Editing a minibinder against Mediator subunit 21

The target is Mediator of RNA polymerase II transcription subunit 21, from an unclassified Variovorax.

Target sequence: MTASKSTPTTTPPPLEQALTQTQDVQQRLNSGAQELFVVSEVLKQEIPPEARTSDVAQALEKHEALEEKVQECADDLEDVTRALAQEVSKRRKLEKRLDEVELARPESESMND

Starting binder: MDIRRLIEPLAELESLLAEDALLLIVLLRGSGGGGGDRVRRAIERVLEYFEDVRKSTIRILKELEEEEEEDDHD

Predicted structure:
């Protein structure tokens, strides 16, 4: 009984698939950056200024520096995503032009098959 | 912006996030705060996001490079 013989799978073009995956990765990174910001606010509420010894103050400063680096990386990934989207657009325009050229091919030069 | 340039910064951030998680967990245990578990879970989720981001970025780059060299004879 061969009931589950697989059918051919239709996949999107590799560049468009990469764009979609990158957009998902960007959303996850942005969510992470937002969570770090929330953590920073919770830390400031949980640790009153009088409890912020030199060690605590240093830890909070390191967290804020990391928060900034994460945000910078998220911004850089957003730029990458935008550039990838532009490449997808360029490829779609080129493929459209190629299709137009092939549709305009003279019939007298078609294959001898 | 070249996606390749994000690989090393993402790996560095992943390491820094792990150090941050350890430091904050120790700090909050000393304070006896009720929010420490929530902070730990949030940072662990961020670490998971960054690991996924870094691995996916490398995979995406490799797939784009292979697509450039692929010859379709089917």
């Amino acid at each position: 009984m061969t009931a589950s013989k697989s059918t051919p799978t239709t996949t999107p073009p590799p560049l468009e698939q990469a764009l979609t995956q990158t957009q998902d990765v960007q959303q996850r990174l942005n969510s992470g950056a937002q969570e770090l910001f929330v953590v920073s606010e919770v830390l400031k509420q949980e640790i009153p200024p009088e409890a912020r010894t030199s060690d605590v103050a240093q830890a909070l400063e390191k967290h804020e520096a990391l928060e900034e680096k994460v945000q910078e990386c998220a911004d850089d990934l957003e730029d990458v995503t935008r550039a990838l989207a532009q490449e997808v657009s360029k490829r779609r325009k080129l493929e459209k032009r190629l299709d137009e050229v092939e549709l305009a091919r003279p019939e007298s030069e078609s294959m001898n098959d | 912006m070249d996606i390749r340039r994000l690989i090393e910064p993402l790996a560095e951030l992943e390491s820094l996030l792990a150090e941050d998680a350890l430091l904050l967990i120790v700090l909050l245990r000393g304070s006896g705060g009720g929010g420490g578990d929530r902070v730990r879970r949030a940072i662990e989720r961020v670490l998971e996001y960054f690991e996924d981001v870094r691995k996916s970025t490398i995979r995406i780059l490799k797939e784009l490079e292979e697509e450039e060299e692929e010859d379709d004879h089917d």

All structures and binding effects here are computed, and only experiments could confirm them.

1. A42V, Y49F and V53A change the binder's second helix, where A42 grazes target E35 and V39, Y49 lies against target S31 and G32, and V53 meets target V25. This variant is predicted to be a weaker binder than the starting design, which remains the current lead. Its placement is too uncertain to read contacts from, and no single edit can be blamed.

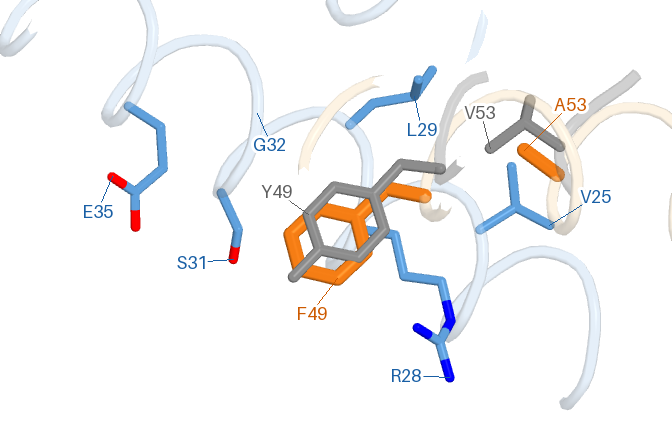
Y49F and V53A near target V25, S31 and G32, with old side chains in gray, new ones in orange and target residues in blue. The close-ups each come from a single predicted structure, whose polar contacts are dashed; the discussion ignores those that don't recur across predictions.

2. V39A shortens a second-helix valine that rests against the target's own V39 and V42. With this edit, the binder is predicted to hold the target less firmly. No reliable bound structure emerges, but alanine probably cannot fill the nonpolar contact that valine makes.

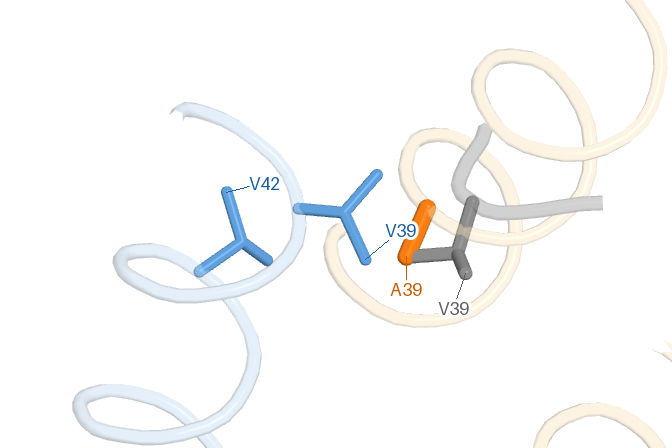
Binder edit V39A beside target V39 and V42.

3. L16M replaces a first-helix leucine that touches target L66. The modelled interaction is weaker than that of the current lead. The methionine's contacts are unresolved, though a flexible, unbranched chain may fit against L66 less snugly than leucine.

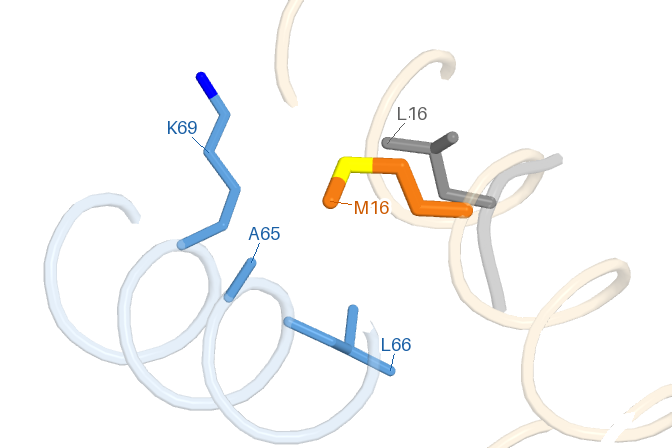
L16M beside target A65, L66 and K69.

4. L17P, R45L and I60K span both helices. Binder L17 touches target L36 and L66, R45 forms a salt bridge with target E35, and I60 meets target A18, Q21 and T22. This variant is expected to be a far weaker binder than the current lead, and it cannot be placed with confidence. Proline could disrupt the helix, leucine cannot keep the salt bridge, and lysine brings charge to a packing position, but these effects cannot be separated.

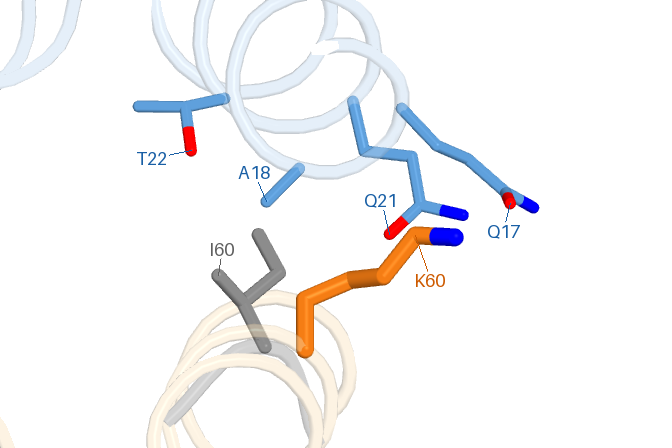
I60K near target A18, Q21 and T22, with the variant laid onto the earlier design's pose.

5. M1Y changes the binder's first residue, which sits in a loop against target D76, D79 and V80. The prediction is that it reduces binding. Where the tyrosine settles is unclear, but its rigid ring may adapt to this surface less easily than methionine.

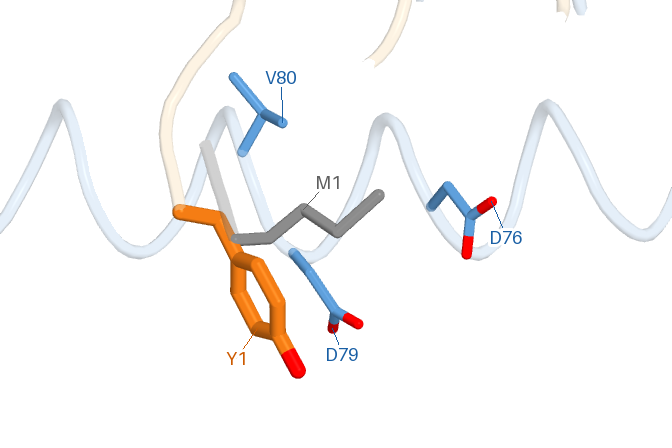
M1Y beside target D76, D79 and V80.

6. D2V replaces the next loop residue, which only brushes target V80. This variant is predicted to bind more weakly than the current lead. There is no dependable pose, and the old contact does not explain the loss. Aspartate often stabilizes the start of a helix, so the cost might lie within the binder.

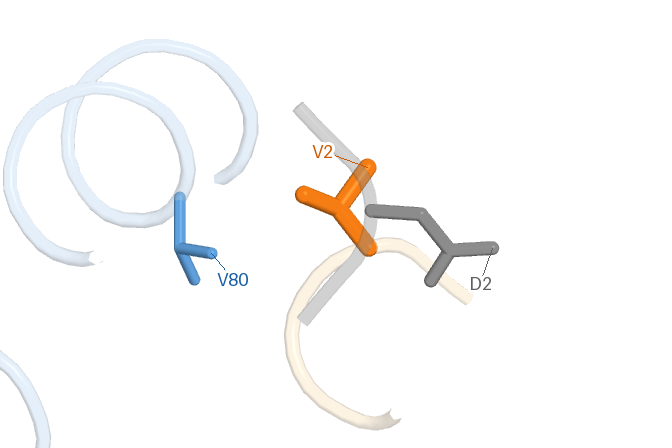
D2V beside target V80.

7. G34M adds a side chain in the loop between the binder's helices, where glycine makes no lasting target contact. With this edit, the binder is predicted to hold the target more firmly, and the variant becomes the current lead. M34 has no steady partner either, but binder V53 gains contacts with target R28 and L29. The benefit may be indirect, perhaps through a less flexible loop.

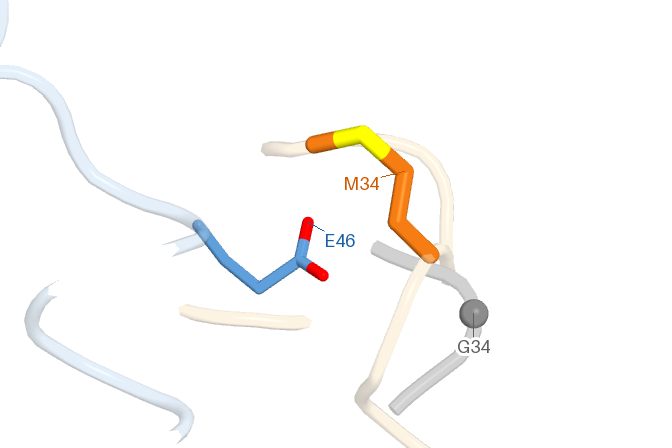
G34M shown with target E46.

8. A42Y puts a large ring on the second helix, where alanine lightly touches target E35 and V39. The computed interaction is far weaker than that of the current lead. No trustworthy pose is available, but there may be little room here. That would also fit variant 1, although A42V is not isolated there.

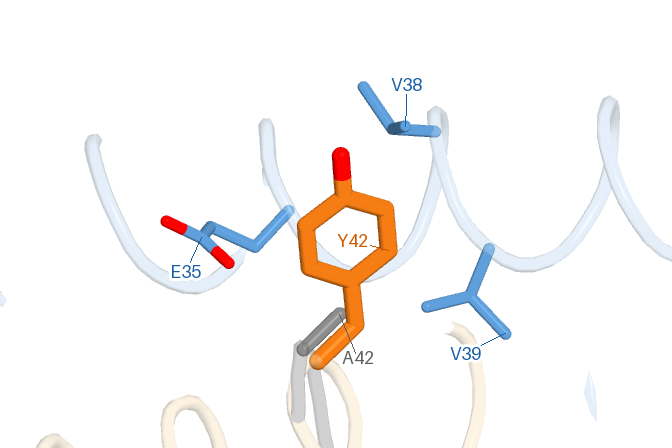
A42Y beside target E35, V38 and V39.

9. G30K, V53N and S56T come together. Binder G30, in the first helix, has no steady target contact. In the second, V53 touches target V25, R28 and L29, and S56 grazes V25. This variant is expected to be a stronger binder than the current lead, and all three edits are carried forward. K30 only brushes target V56. N53 rests on target V25 and hydrogen bonds to its backbone, T56 lies against target Q21 and V25, and both hydrogen bond to target R28. Elsewhere, binder L10 gains target L29, binder L27 gains target A59, and the backbone of binder G35 hydrogen bonds to target E46, while binder E67 loses target P14. Adding hydrogen bonds while still covering V25 plausibly helps, though no edit can take the credit alone.

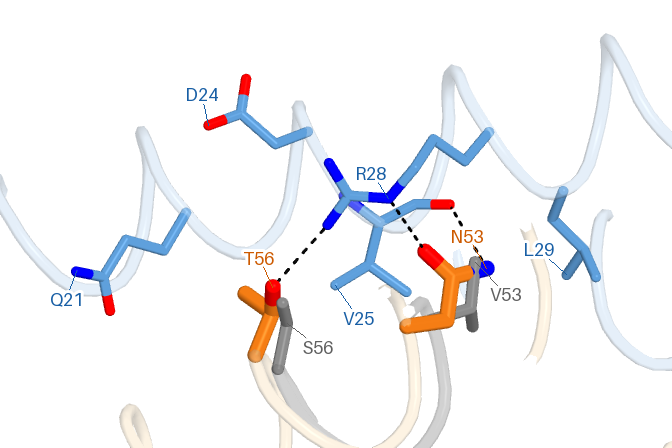
V53N and S56T near target Q21, V25 and R28.

10. I60S puts a small polar residue in place of a second-helix isoleucine that now leans on target Q21. The binder is predicted to hold the target far less firmly. Its new contacts cannot be assigned, but serine probably offers too little nonpolar surface to replace isoleucine.

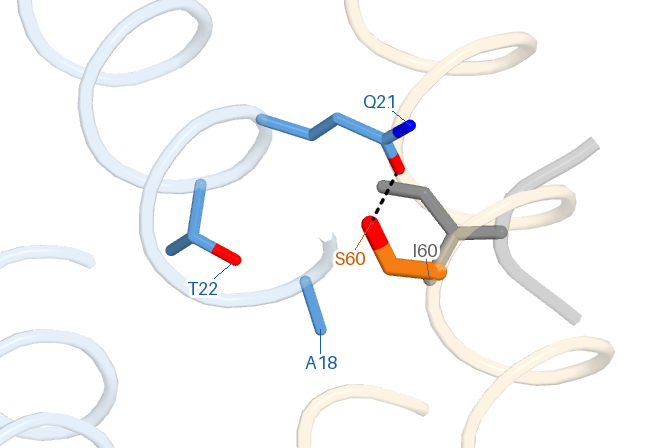
I60S beside target A18, Q21 and T22.

11. I60W swaps the same isoleucine, against target Q21, for a much larger side chain. The modelled interaction is far weaker than that of the current lead, again without a settled pose. Taken with the serine result, this suggests that the site needs a particular size and shape as well as nonpolar character.

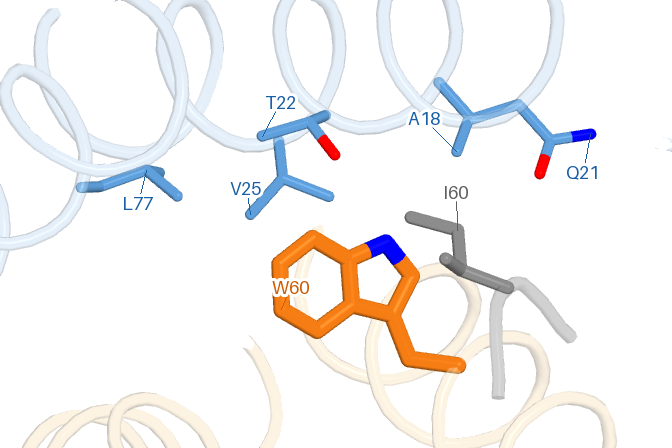
I60W near target A18, Q21, T22, V25 and L77, with the variant laid onto the earlier design's pose.

12. N53R replaces the binder asparagine that hydrogen bonds to target R28 and the backbone of target V25. This variant is expected to be a far weaker binder than the current lead. Its bound arrangement is uncertain, but arginine is probably too long to keep those bonds, and its positive charge may repel R28.

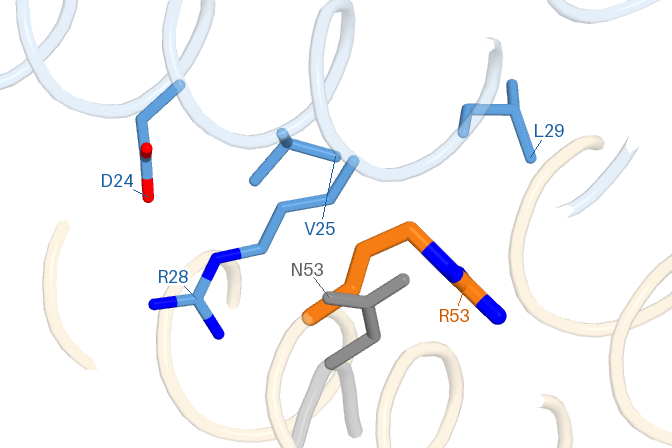
N53R beside target D24, V25, R28 and L29.

13. V46Y enlarges a second-helix residue that sits against target G32, E35 and L36. The prediction is a large reduction in binding, with no reliable structure to inspect. A glycine such as G32 lets a neighbouring helix approach closely, so tyrosine may force the two apart.

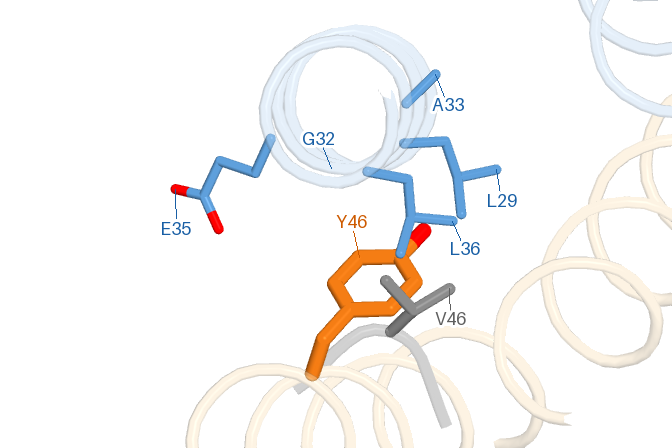
V46Y beside target G32, E35 and L36.

14. L13M changes a first-helix leucine that contacts target K69, V70 and C73. This variant is predicted to be a weaker binder than the current lead. M13 keeps those partners and also reaches target L29, while binder L10 loses L29 and binder E67 regains target P14. Methionine may simply take over a neighbour's contact, while being more costly to hold still.

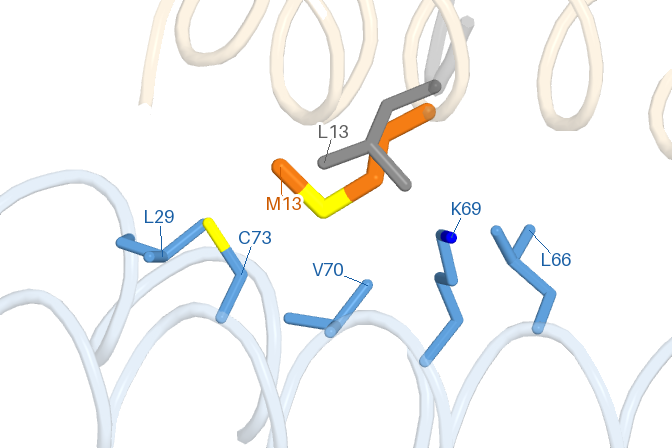
L13M among target L29, K69, V70 and C73.

15. P9F replaces a first-helix proline that just reaches target C73. With this edit, the binder is predicted to hold the target far less firmly. F9 lies against target E72 and C73, binder L10 loses target L29, and binder E67 regains target P14. The ring may shift the helix, but these contacts do not explain so large a loss.

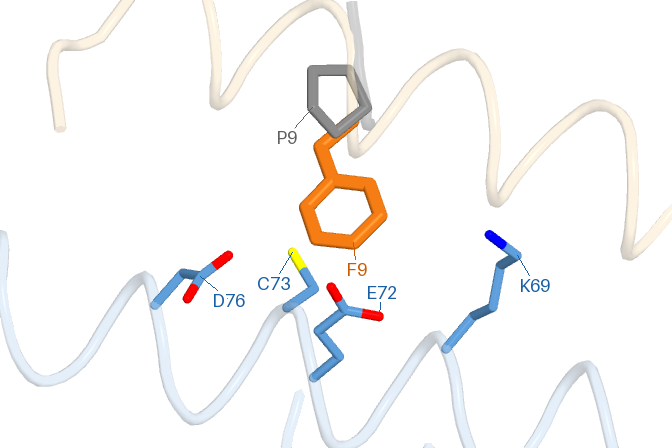
P9F beside target K69, E72, C73 and D76.

16. E63I removes a charge late in the second helix, where glutamate lies against target P13. The computed interaction is stronger than that of the current lead, so this variant takes its place. I63 rests on target P14, and binder R59 gains a hydrogen bond to target Q21. Isoleucine probably suits the nonpolar proline ring better than glutamate does.

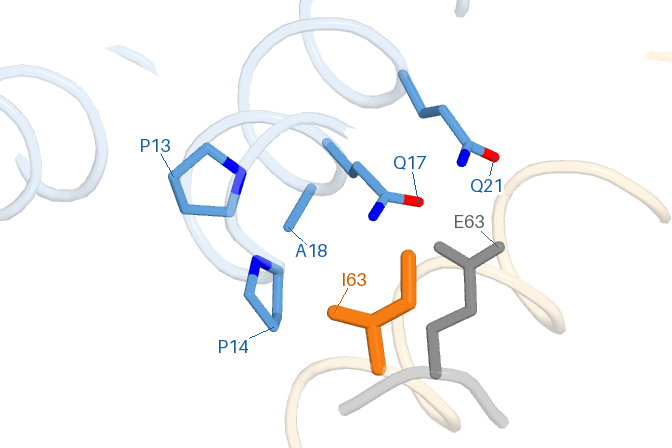
E63I near target P13, P14 and Q21.

17. L6F enlarges a first-helix leucine that touches target D76 and L77. This variant is expected to bind more weakly than the current lead. F6 keeps those partners and adds target C73 and V80, while binder M1 loses V80. As in variant 14, a wider reach seems to come at a neighbour's expense.

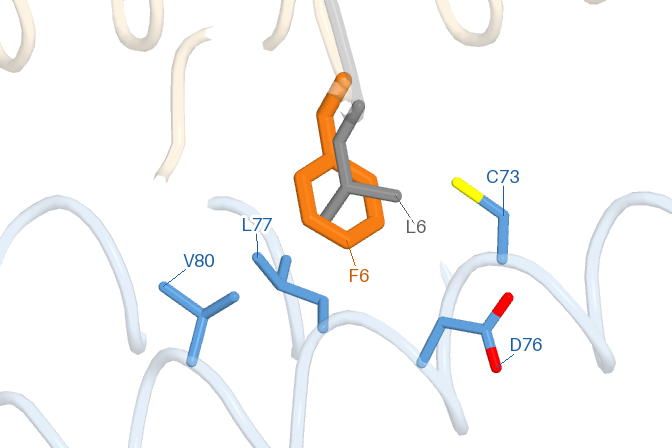
L6F beside target C73, D76, L77 and V80.

18. L6M, P9A and F50R alter both helices. Binder L6 touches target D76 and L77, P9 grazes target C73, and F50 sits against target L29 and V70. The prediction is that binding falls sharply. M6 now meets target T22, V80 and L84, A9 meets target L77, and R50 has no steady target partner. Binder L10 trades target L29 for T22, V25 and L77, while binder M1 and L13 lose target V80 and K69, respectively. The first helix appears to shift, perhaps because arginine cannot fill phenylalanine's nonpolar site, although the other edits may contribute.

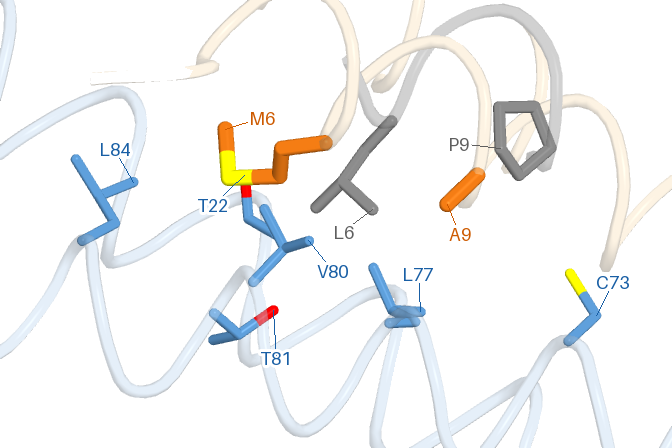
L6M and P9A near target T22, C73, L77, V80 and L84, with the old binder laid onto the new pose.

The best design overall is variant 16, which carries G30K, G34M, V53N, S56T and E63I. It is predicted to bind far more strongly than the starting design, and its interface is modelled with confidence.

Final binder: MDIRRLIEPLAELESLLAEDALLLIVLLRKSGGMGGDRVRRAIERVLEYFEDNRKTTIRILKILEEEEEEDDHD

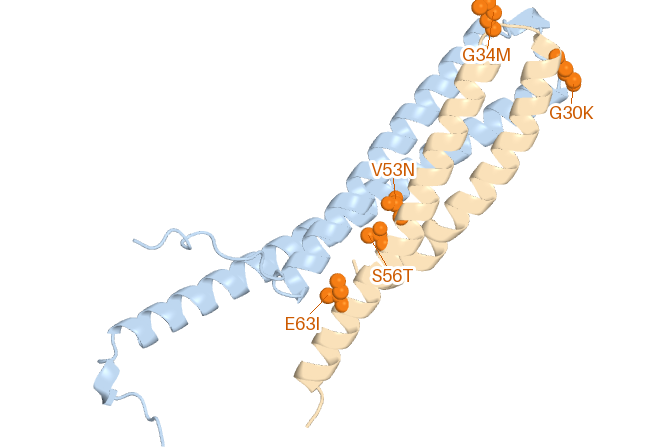
The whole final complex, with the target in pale blue, the binder in pale orange and side chains that differ from the start as orange spheres.

Against this target, the predictions favor two helices with a closely fitted, mostly nonpolar face. Binder L6, L13 and L16 follow the target helix from L66 to L77, and each fares better than its single replacement. On the second helix, the predictions favor medium, branched side chains at V39, V46, I60 and I63, and a small one at A42. Binder F50 against target L29 and V70, R45 paired with target E35, and D20 bonded to target H63 also belong to the modelled interface, though none is tested alone.

Near target Q21, V25 and R28, the favored design has compact hydrogen-bonding residues, N53 and T56, whose benefit is seen only together with K30. In the binder's loops, the predictions favor keeping M1 and D2 and having methionine at 34.

The predictions argue against aromatic rings at binder positions 1, 6, 9, 42, 46 and 60, methionine at 13 or 16, smaller side chains at 39 or 60, and arginine at 53. Touching more of the target is not enough, especially when a neighbour loses its own contact in exchange.